Q: What surface of the target does this antibody Fv cover?

A: The target is an ArnR1-like winged helix-turn-helix domain-containing protein from Methanobrevibacter. The binder lies across a serine-rich stretch of helices and a neighbouring loop that carries several positive charges. All structures and binding outcomes here are computed, not measured.

Q: Here is the target: MDEKEMYEILGYIKISPYRTETLKAINNELKMPSEIAKEINISTSQVSAALSDLKKKNLVICVNEEVRKGRLYKCTDLGKEILKKI

And here is the starting binder: VH: EVQLVESGGGLVQPGGSLRLSCAASGFTDSDYDMHWVRQAPGKGLEWVASIQPFEGVTSYADSVKGRFTISADTSKNTAYLQMNSLRAEDTAVYYCARDAEYDPDSDSPDGYIAYWGQGTLVTVSS VL: DIQMTQSPSSLSASVGDRVTITCRASQSIDIDVAWYQQKPGKAPKLLIYSATKLQSGVPSRFSGSRSGTDFTLTISSLQPEDFATYYCQQSFLFYNEETFGQGTKVEIK

Here is the predicted structure of the unmutated complex.
């Protein structure tokens, strides 16, 4: 990934407190949206929207995509690189 | 005033199709699970299908797999149930239902069905 | 599949009686059980969630309990407005299906 793409991703993340706090709350762990929501004190829906945005940028993945209830998310390697810079 | 309003019920012959709609209003966002639950006359509640609208993950009861399709349009806060190859045993009142929203300021039934529509009757008969 | 076996299928009781309805899950589902009340011609109403937690606005005479895979709804002092059918429901985390018990019709003598 070139530097221009990295700056664009950082801007995309930093403009949204929900995206920023969601990514920070996952960190190096494996978490459900409801766990993240309680940790950062926003609605589960707001976390789910942030997770969808982060997933589109390949910053997080869902390890159990077939599951509707109890979806588990973790940071990708790129997500961990972004964490270092926010 | 949160509200769920079903529509699209009616009389249909065996082998026919119907499309049910559930319009949601008064909710703060559109990313909570939506469900269809049916009740045959004089019988108990039977879960039919669910959708997580944001990721599009769906699930179905075995009795309807391959015949029914749940979908959602998050821009309209609306869920749909496309019912194909209808059978007499599909005759029921069909309820739209939705999970409770998370409330950070109180204990809440997050992840449980808390909102129900009025139901729409589907009759499958010759 | 997770089955929820509810008993009894019906009961008759007098105002003031203690009423107990049970629901057994076919496997462990932790505390992921809800109880609903449905009156004739109406949609169901959430009473209890997470096996024991009382939904807002529900009278304190309703309570829920759990012992392993056995779940119980109790009405401590039956009132005339409690005439209804009651359903348990599993909402087990990581399981994509929702399963209702068969229902218990409570009739007031």
């Amino acid at each position: 990934m070139d530097e221009k793409e990295m700056y664009e991703i950082l801007g995309y993340i930093k403009i949204s407190p929900y995206r920023t706090e969601t990514l920070k709350a996952i960190n190096n762990e494996l978490k459900m949206p409801s766990e993240i929501a309680k940790e950062i004190n926003i609605s589960t829906s707001q976390v789910s929207a942030a997770l969808s945005d982060l997933k589109k940028k390949n910053l997080v993945i869902c390890v159990n995509e077939e599951v509707r209830k109890g979806r588990l998310y973790k940071c990708t390697d790129l997500g961990k690189e972004i964490l270092k810079k926010i | 005033e949160v509200q769920l309003v079903e529509s699209g019920g009616g009389l249909v012959q065996p082998g026919g199709s119907l499309r049910l709609s559930c319009a949601a209003s008064g909710f703060t966002d559109s990313d909570y699970d939506m469900h269809w639950v049916r009740q045959a006359p004089g019988k108990g509640l039977e879960w039919v299908a669910s959708i997580q609208p944001f990721e599009g993950v769906t699930s179905y009861a075995d009795s309807v797999k391959g015949r029914f399709t749940i979908s959602a349009d998050t821009s309209k806060n609306t869920a749909y149930l496309q019912m194909n190859s209808l059978r007499a045993e599909d005759t029921a009142v069909y309820y739209c239902a939705r999970d409770a929203e998370y409330d950070p300021d109180s204990d809440s039934p997050d992840g449980y069905i808390a909102y129900w529509g009025q139901g729409t009757l589907v009759t499958v008969s010759s | 599949d997770i089955q929820m076996t509810q008993s009894p299928s019906s009961l008759s009781a007098s105002v003031g009686d203690r009423v107990t309805i049970t629901c057994r899950a076919s496997q462990s589902i932790d505390i992921d059980v809800a109880w609903y009340q449905q009156k004739p011609g109406k949609a169901p109403k959430l009473l209890i969630y997470s096996a024991t937690k009382l939904q807002s606005g529900v009278p304190s005479r309703f309570s829920g309990s759990r012992s392993g895979t056995d779940f119980t709804l109790t009405i401590s002092s039956l009132q005339p407005e409690d005439f209804a059918t009651y359903y348990c429901q599993q909402s087990f985390l990581f399981y994509n299906e929702e399963t209702f018990g068969q229902g218990t019709k409570v009739e007031i003598k």

Numbering runs sequentially along each chain. In the first trial, what happens to binding with heavy Y32Q, heavy I51N and light E98L?

A: It is predicted to get much weaker, so the start remains the running best. Heavy Y32 rests against target S45, heavy I51 grazes target R68, and light E98 forms salt bridges with target R68 and K69. The variant has no reliable pose. Leucine cannot pair with those charges, a plausible cost, but the mutations are not tested separately.

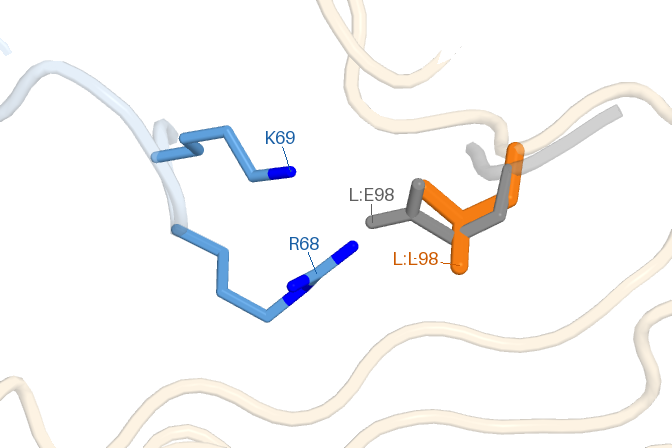
Light E98L laid onto the earlier pose near target R68 and K69, with the old side chain gray, the new one orange and target residues blue. In every panel, a dashed line is a polar contact in that particular model; only those that persist from model to model count as bonds in the text.

Q: Is light S91Y, in CDR-L3, a gain, a loss or neutral?

A: A predicted gain, and it becomes the running best. The serine hydrogen-bonds to target K69, whereas the tyrosine only brushes it. Elsewhere, the heavy D31 backbone gains a hydrogen bond to target S45, and heavy D107 a salt bridge with target K38. The benefit may therefore come from how the whole binder settles.

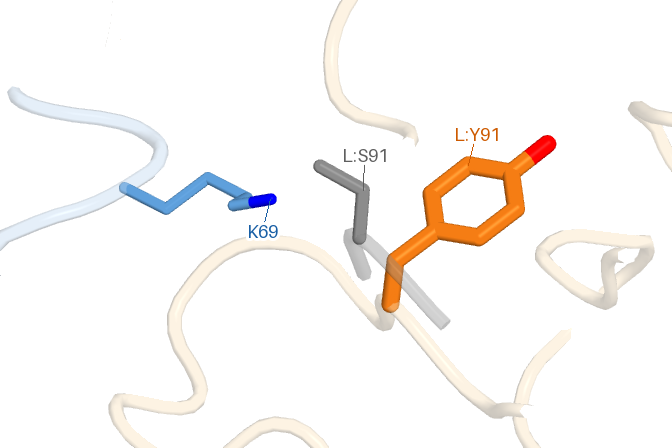
Light S91Y beside target K69.

Q: Would heavy P104L bind better or worse than the running best?

A: Neither; predicted binding is about the same, and proline stays. At this CDR-H3 position, proline skims target N41, while leucine leans on target K38. Light N96 meanwhile stops packing against target R68, so the changes may offset each other.

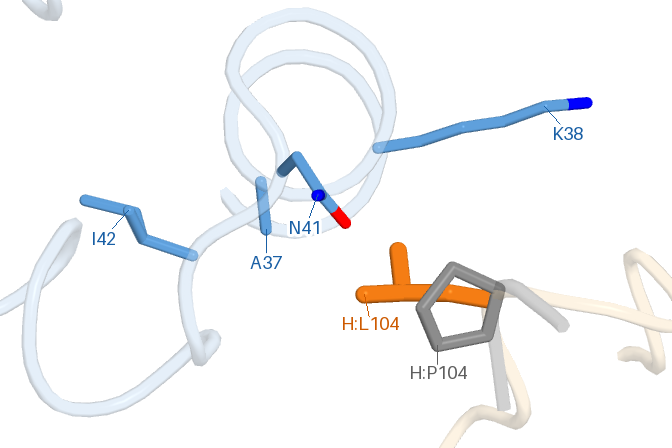
Heavy P104L with target A37, K38, N41 and I42.

Q: What's the likely effect of light F94L?

A: Likely a loss in binding, so it is dropped. This CDR-L3 phenylalanine lies against target G70 and L72, and its backbone hydrogen-bonds to that of target K69. With leucine, the pose is uncertain. A broad, flat ring may cover the glycine-containing loop better than a branched side chain does.

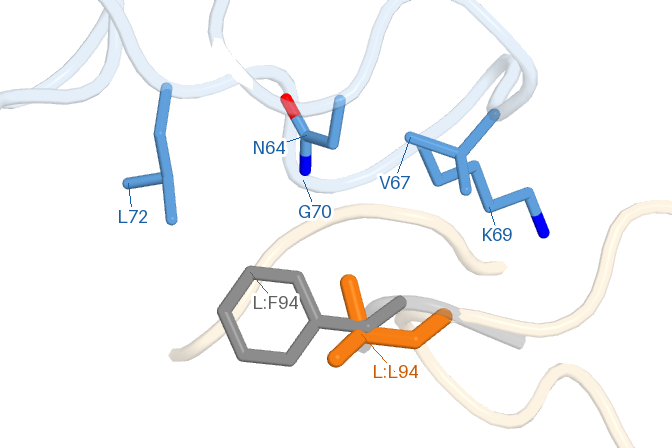
Light F94L with target N64, V67, K69, G70 and L72.

Q: How does heavy S50I affect complex formation?

A: It is predicted to be strongly disfavoured, and serine stays. This small CDR-H2 residue sits against target R68, and the isoleucine variant finds no dependable placement. Extra bulk probably crowds the arginine, which heavy D33, heavy S59 and light E98 also hold in the starting design.

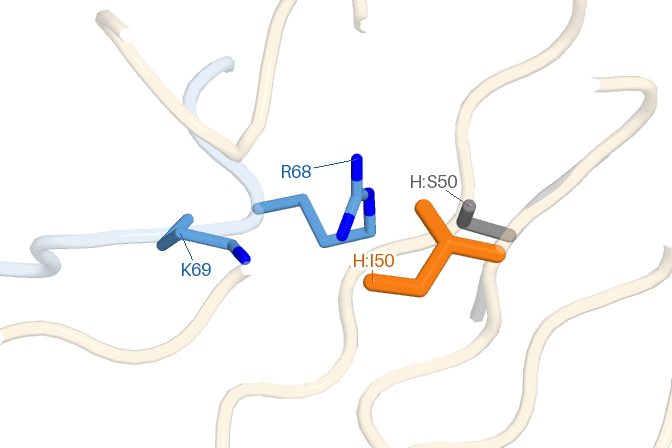
Heavy S50I laid onto the earlier pose near target R68 and K69.

Q: What happens to binding if we go with light Y95G?

A: Modelled binding weakens, so tyrosine is retained. It makes only glancing contact with target K69, yet the glycine variant cannot be docked with confidence. The contacts don't explain this; glycine may make CDR-L3 too flexible.

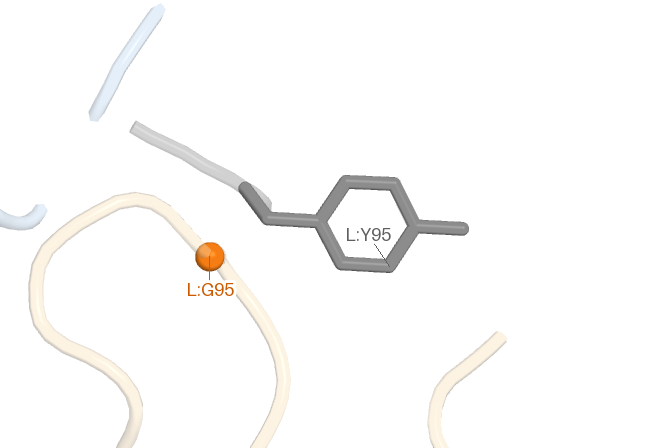
Light Y95G, with no target residue close enough to be drawn.

Q: How would you label heavy D33G, S50F and G111S together: gain, loss or neutral?

A: A large predicted loss, and none is kept. Heavy D33 forms a salt bridge with target R68, heavy S50 touches the same arginine, and the heavy G111 backbone hydrogen-bonds to target K69. No trustworthy pose emerges. Removing a charge partner while adding bulk could disrupt the R68 site, though the blame cannot be divided.

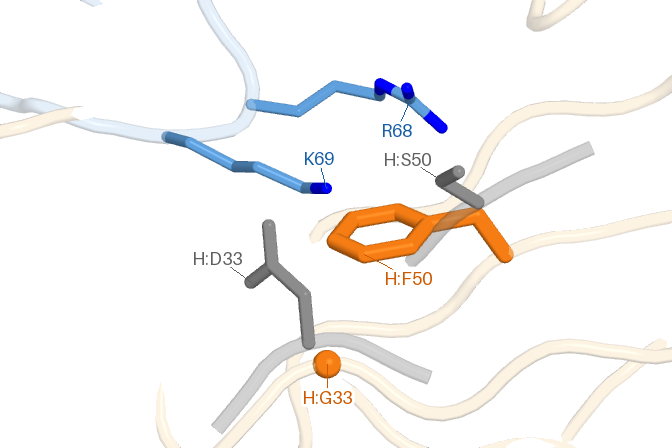
Heavy S50F and D33G near target R68 and K69.

Q: I'm considering ordering heavy D107N. Is it better or worse than the running best?

A: About the same in the predictions, so it is not adopted. The aspartate in CDR-H3 forms a salt bridge with target K38, which the uncharged asparagine hardly reaches. That charge pair apparently contributes little.

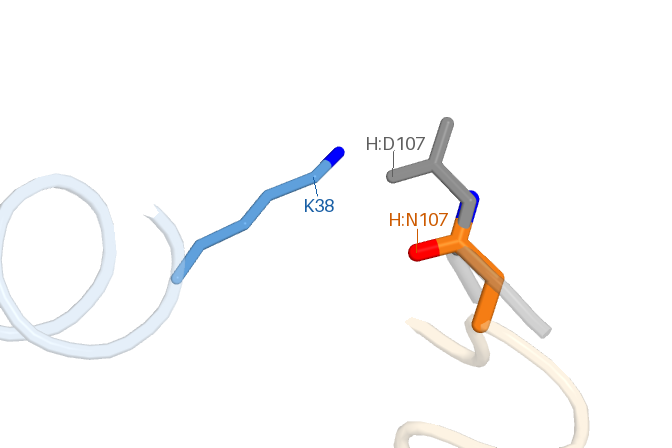
Heavy D107N beside target K38.

Q: What's the likely effect of heavy Y32P, E101D and D107Q?

A: Likely a large gain, and all three enter the running best. Heavy E101 has no steady target contact, but the shorter D101 hydrogen-bonds to target S43 and S45 and to the backbone of T44 and S45. Aspartate suits such a helix start, where backbone NH groups lack partners. Heavy position 32 trades a hydrogen bond to target T44 for a light touch on S45, and heavy Q107 gives up the bridge to target K38.

Elsewhere, heavy P104 meets target I42, and the backbone hydrogen bond to target K69 from heavy G111 is replaced by one from light F92. Heavy D29 and D31 stop packing against target S45. D101 is an attractive explanation, but this trial does not isolate it.

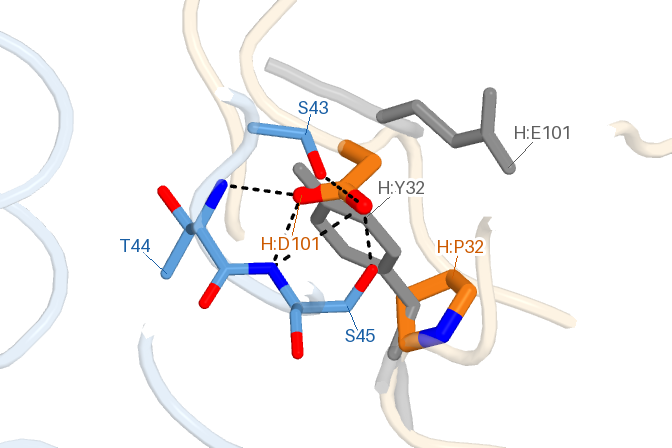
Heavy E101D and Y32P at target S43, T44 and S45, with the old binder laid onto the new pose.

Q: What do heavy Q52Y, heavy F54Q and light F94H do to complex formation?

A: It is predicted to be heavily disfavoured, and the running best stands. Heavy Q52 lightly touches target S48 and R68, heavy F54 covers target S45, S48 and A49, and light F94 covers target M32, G70 and L72. The variant's pose is unresolved. Making both phenylalanines polar may sacrifice useful packing, although the added bulk at heavy 52 could also matter.

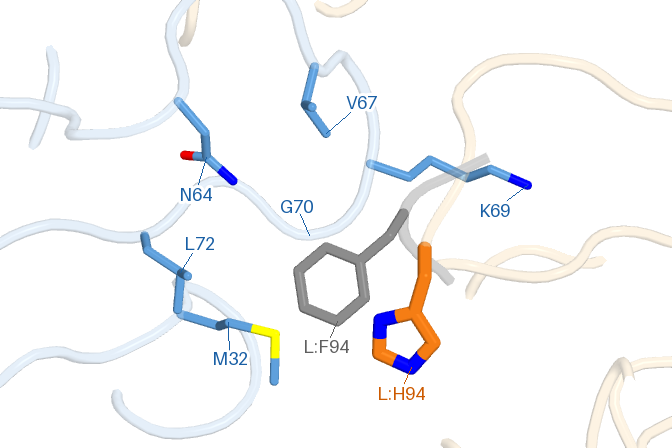
Light F94H laid onto the earlier pose near target M32, N64, V67, K69, G70 and L72.

Q: What happens to binding with heavy Q52R?

A: It is predicted to fall sharply, so glutamine stays. The arginine presses against target R68, which glutamine only skirts, putting positive charges together. Heavy D31 rearranges its contacts around target S45 and S48, heavy Y102 meets target T44, and heavy E55 loses its salt bridge with target K55. Repulsion or crowding may be displacing CDR-H2.

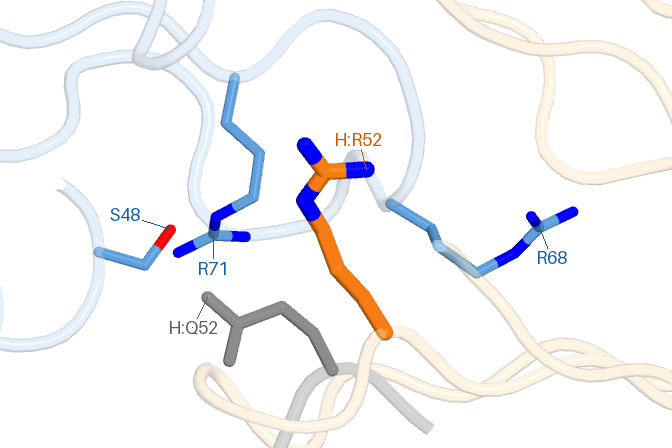
Heavy Q52R with target S48, R68 and R71.

Q: Is heavy P32I a gain, a loss or neutral?

A: A large computed loss, so proline remains. It just reaches target S45, while isoleucine makes no lasting contact. Heavy D29 gains hydrogen bonds to S45, but heavy F54 loses its packing there, and heavy D101 loses its bonds to target S43 and the T44 backbone. Proline may shape CDR-H1 so that D101 can sit properly.

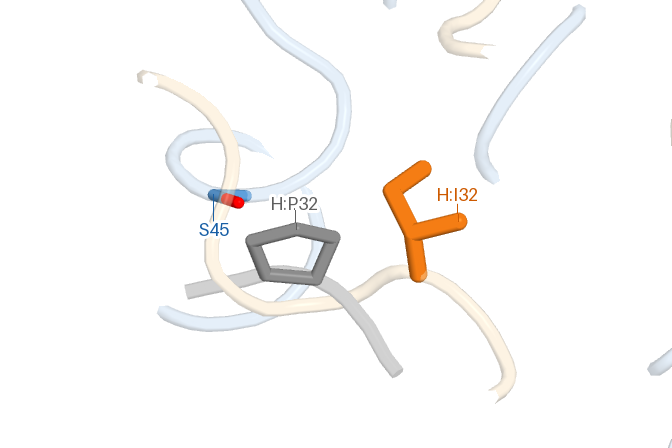
Heavy P32I beside target S45.

Q: Would a variant with heavy F54S, heavy E55V and light L93T bind better or worse?

A: Far worse, by prediction, and it is set aside. Heavy F54 lies along the target helix at S45, S48 and A49, heavy E55 forms salt bridges with target K55 and R71, and light L93 rests on target M32 and G70. No convincing pose remains. Hydrophobic cover and a complementary charge go together, so any of these mutations could be responsible.

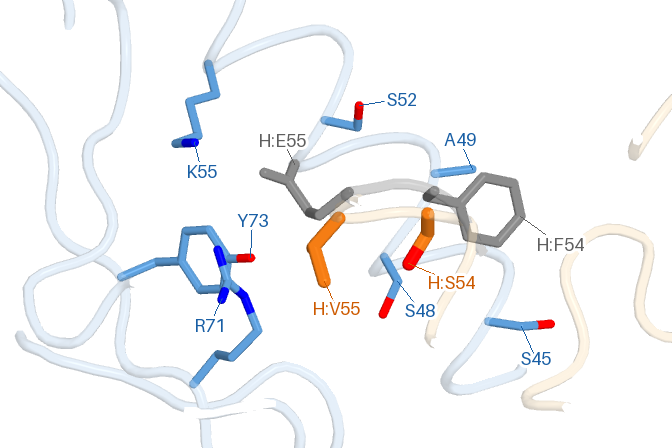
Heavy E55V and F54S laid onto the earlier pose near target S45, S48, A49, S52, K55, R71 and Y73.

Q: What's the likely effect of heavy Y102W?

A: Likely a large loss, so tyrosine is kept. It nestles against target A37 and K38, whereas tryptophan contacts target S34 and T44. Neighbouring heavy D101 loses its bonds to target S43 and the T44 backbone, and heavy D31 its backbone bond to target S45. The larger ring seems to unseat this polar network.

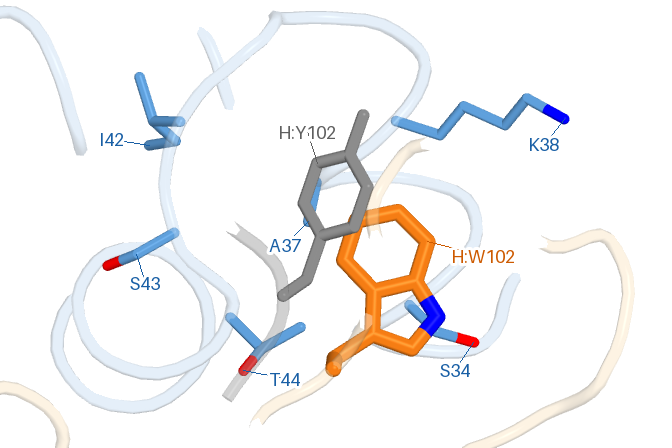
Heavy Y102W with target S34, A37, K38, I42, S43 and T44.

Q: How does heavy D31M affect complex formation?

A: It is predicted to be favoured, making this the running best. The backbone of this CDR-H1 aspartate hydrogen-bonds to target S45, which methionine merely grazes. Heavy S30 takes over that bond and fits against target S45 and Q46, while heavy F54 loses its packing with S45 and light F92 its bond to target K69. The gain may reflect a repositioned loop more than the methionine's own contact.

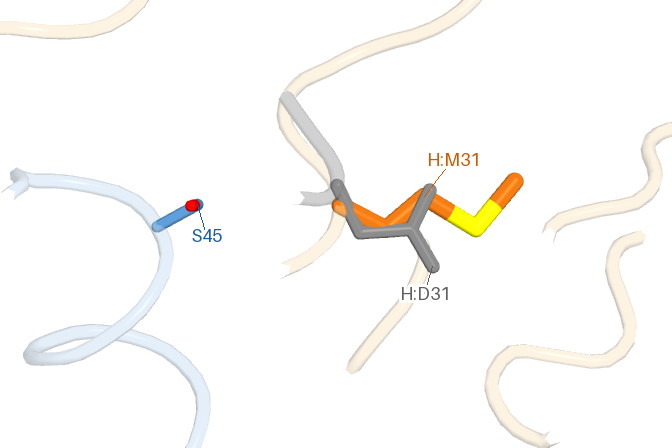
Heavy D31M beside target S45.

Q: What happens to binding if we go with heavy S50L?

A: Predicted binding drops steeply, and the running best is unchanged. Serine fits against target R68, but leucine leaves the complex without a well-defined pose. As with isoleucine, there seems to be too little room for a hydrophobic branch.

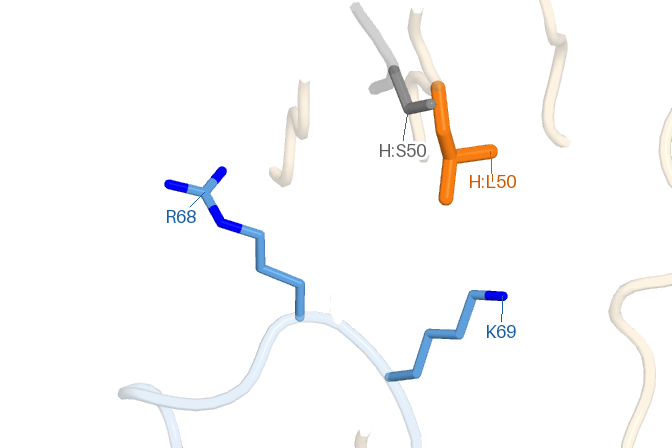
Heavy S50L near target R68 and K69.

Q: And is heavy S50Y a gain, a loss or neutral?

A: A large predicted loss, so serine stays. Tyrosine still contacts target R68, but heavy D33 loses its salt bridge to that arginine, and heavy S30 and P32 lose packing against target Q46 and S45, respectively. New contacts from heavy E55 to target Y73 and heavy V57 to target R71 do not compensate. Every larger residue tried here fares badly, which suggests size is the constraint.

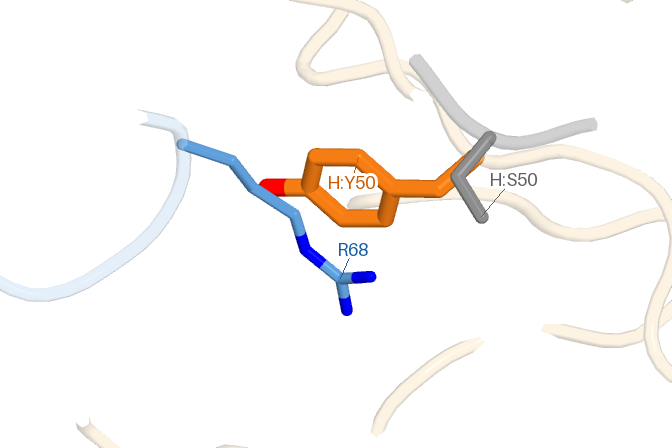
Heavy S50Y beside target R68.

Q: Which design is best overall?

A: The one carrying light S91Y and heavy D31M, Y32P, E101D and D107Q. It is predicted to bind far better than the start, with a confidently modelled interface.

Its sequence is: VH: EVQLVESGGGLVQPGGSLRLSCAASGFTDSMPDMHWVRQAPGKGLEWVASIQPFEGVTSYADSVKGRFTISADTSKNTAYLQMNSLRAEDTAVYYCARDADYDPDSQSPDGYIAYWGQGTLVTVSS VL: DIQMTQSPSSLSASVGDRVTITCRASQSIDIDVAWYQQKPGKAPKLLIYSATKLQSGVPSRFSGSRSGTDFTLTISSLQPEDFATYYCQQYFLFYNEETFGQGTKVEIK

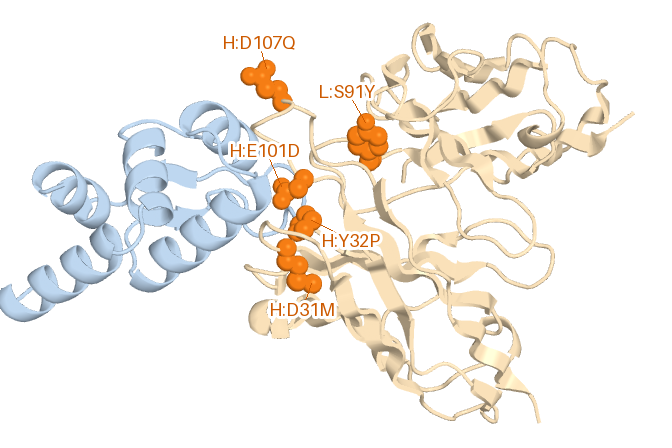
The whole final complex, with the target pale blue, the binder pale orange and side chains that differ from the start as orange spheres.

Q: What does this target want from a binder?

A: At the target's basic loop, the predictions favour acidic partners for R68 and K69, supplied by heavy D33 and light E98, with a small serine at heavy 50. Light L93 and the aromatic light F94 cover target M32 and G70, while CDR-L3 also hydrogen-bonds to the loop's backbone. Tyrosines are preferred at light 91 and 95.

At the helix start around target S43 to S45, they favour a short acidic heavy D101 together with heavy P32, flanked by heavy M31 and Y102. Heavy F54 covers target S48 and A49, and heavy E55 pairs with target K55 and R71, though both are changed only in combinations.

The predictions disfavour bulk at heavy 50, arginine at heavy 52, isoleucine at heavy 32, tryptophan at heavy 102, and smaller replacements for light F94 or Y95. A salt bridge to target K38 appears dispensable.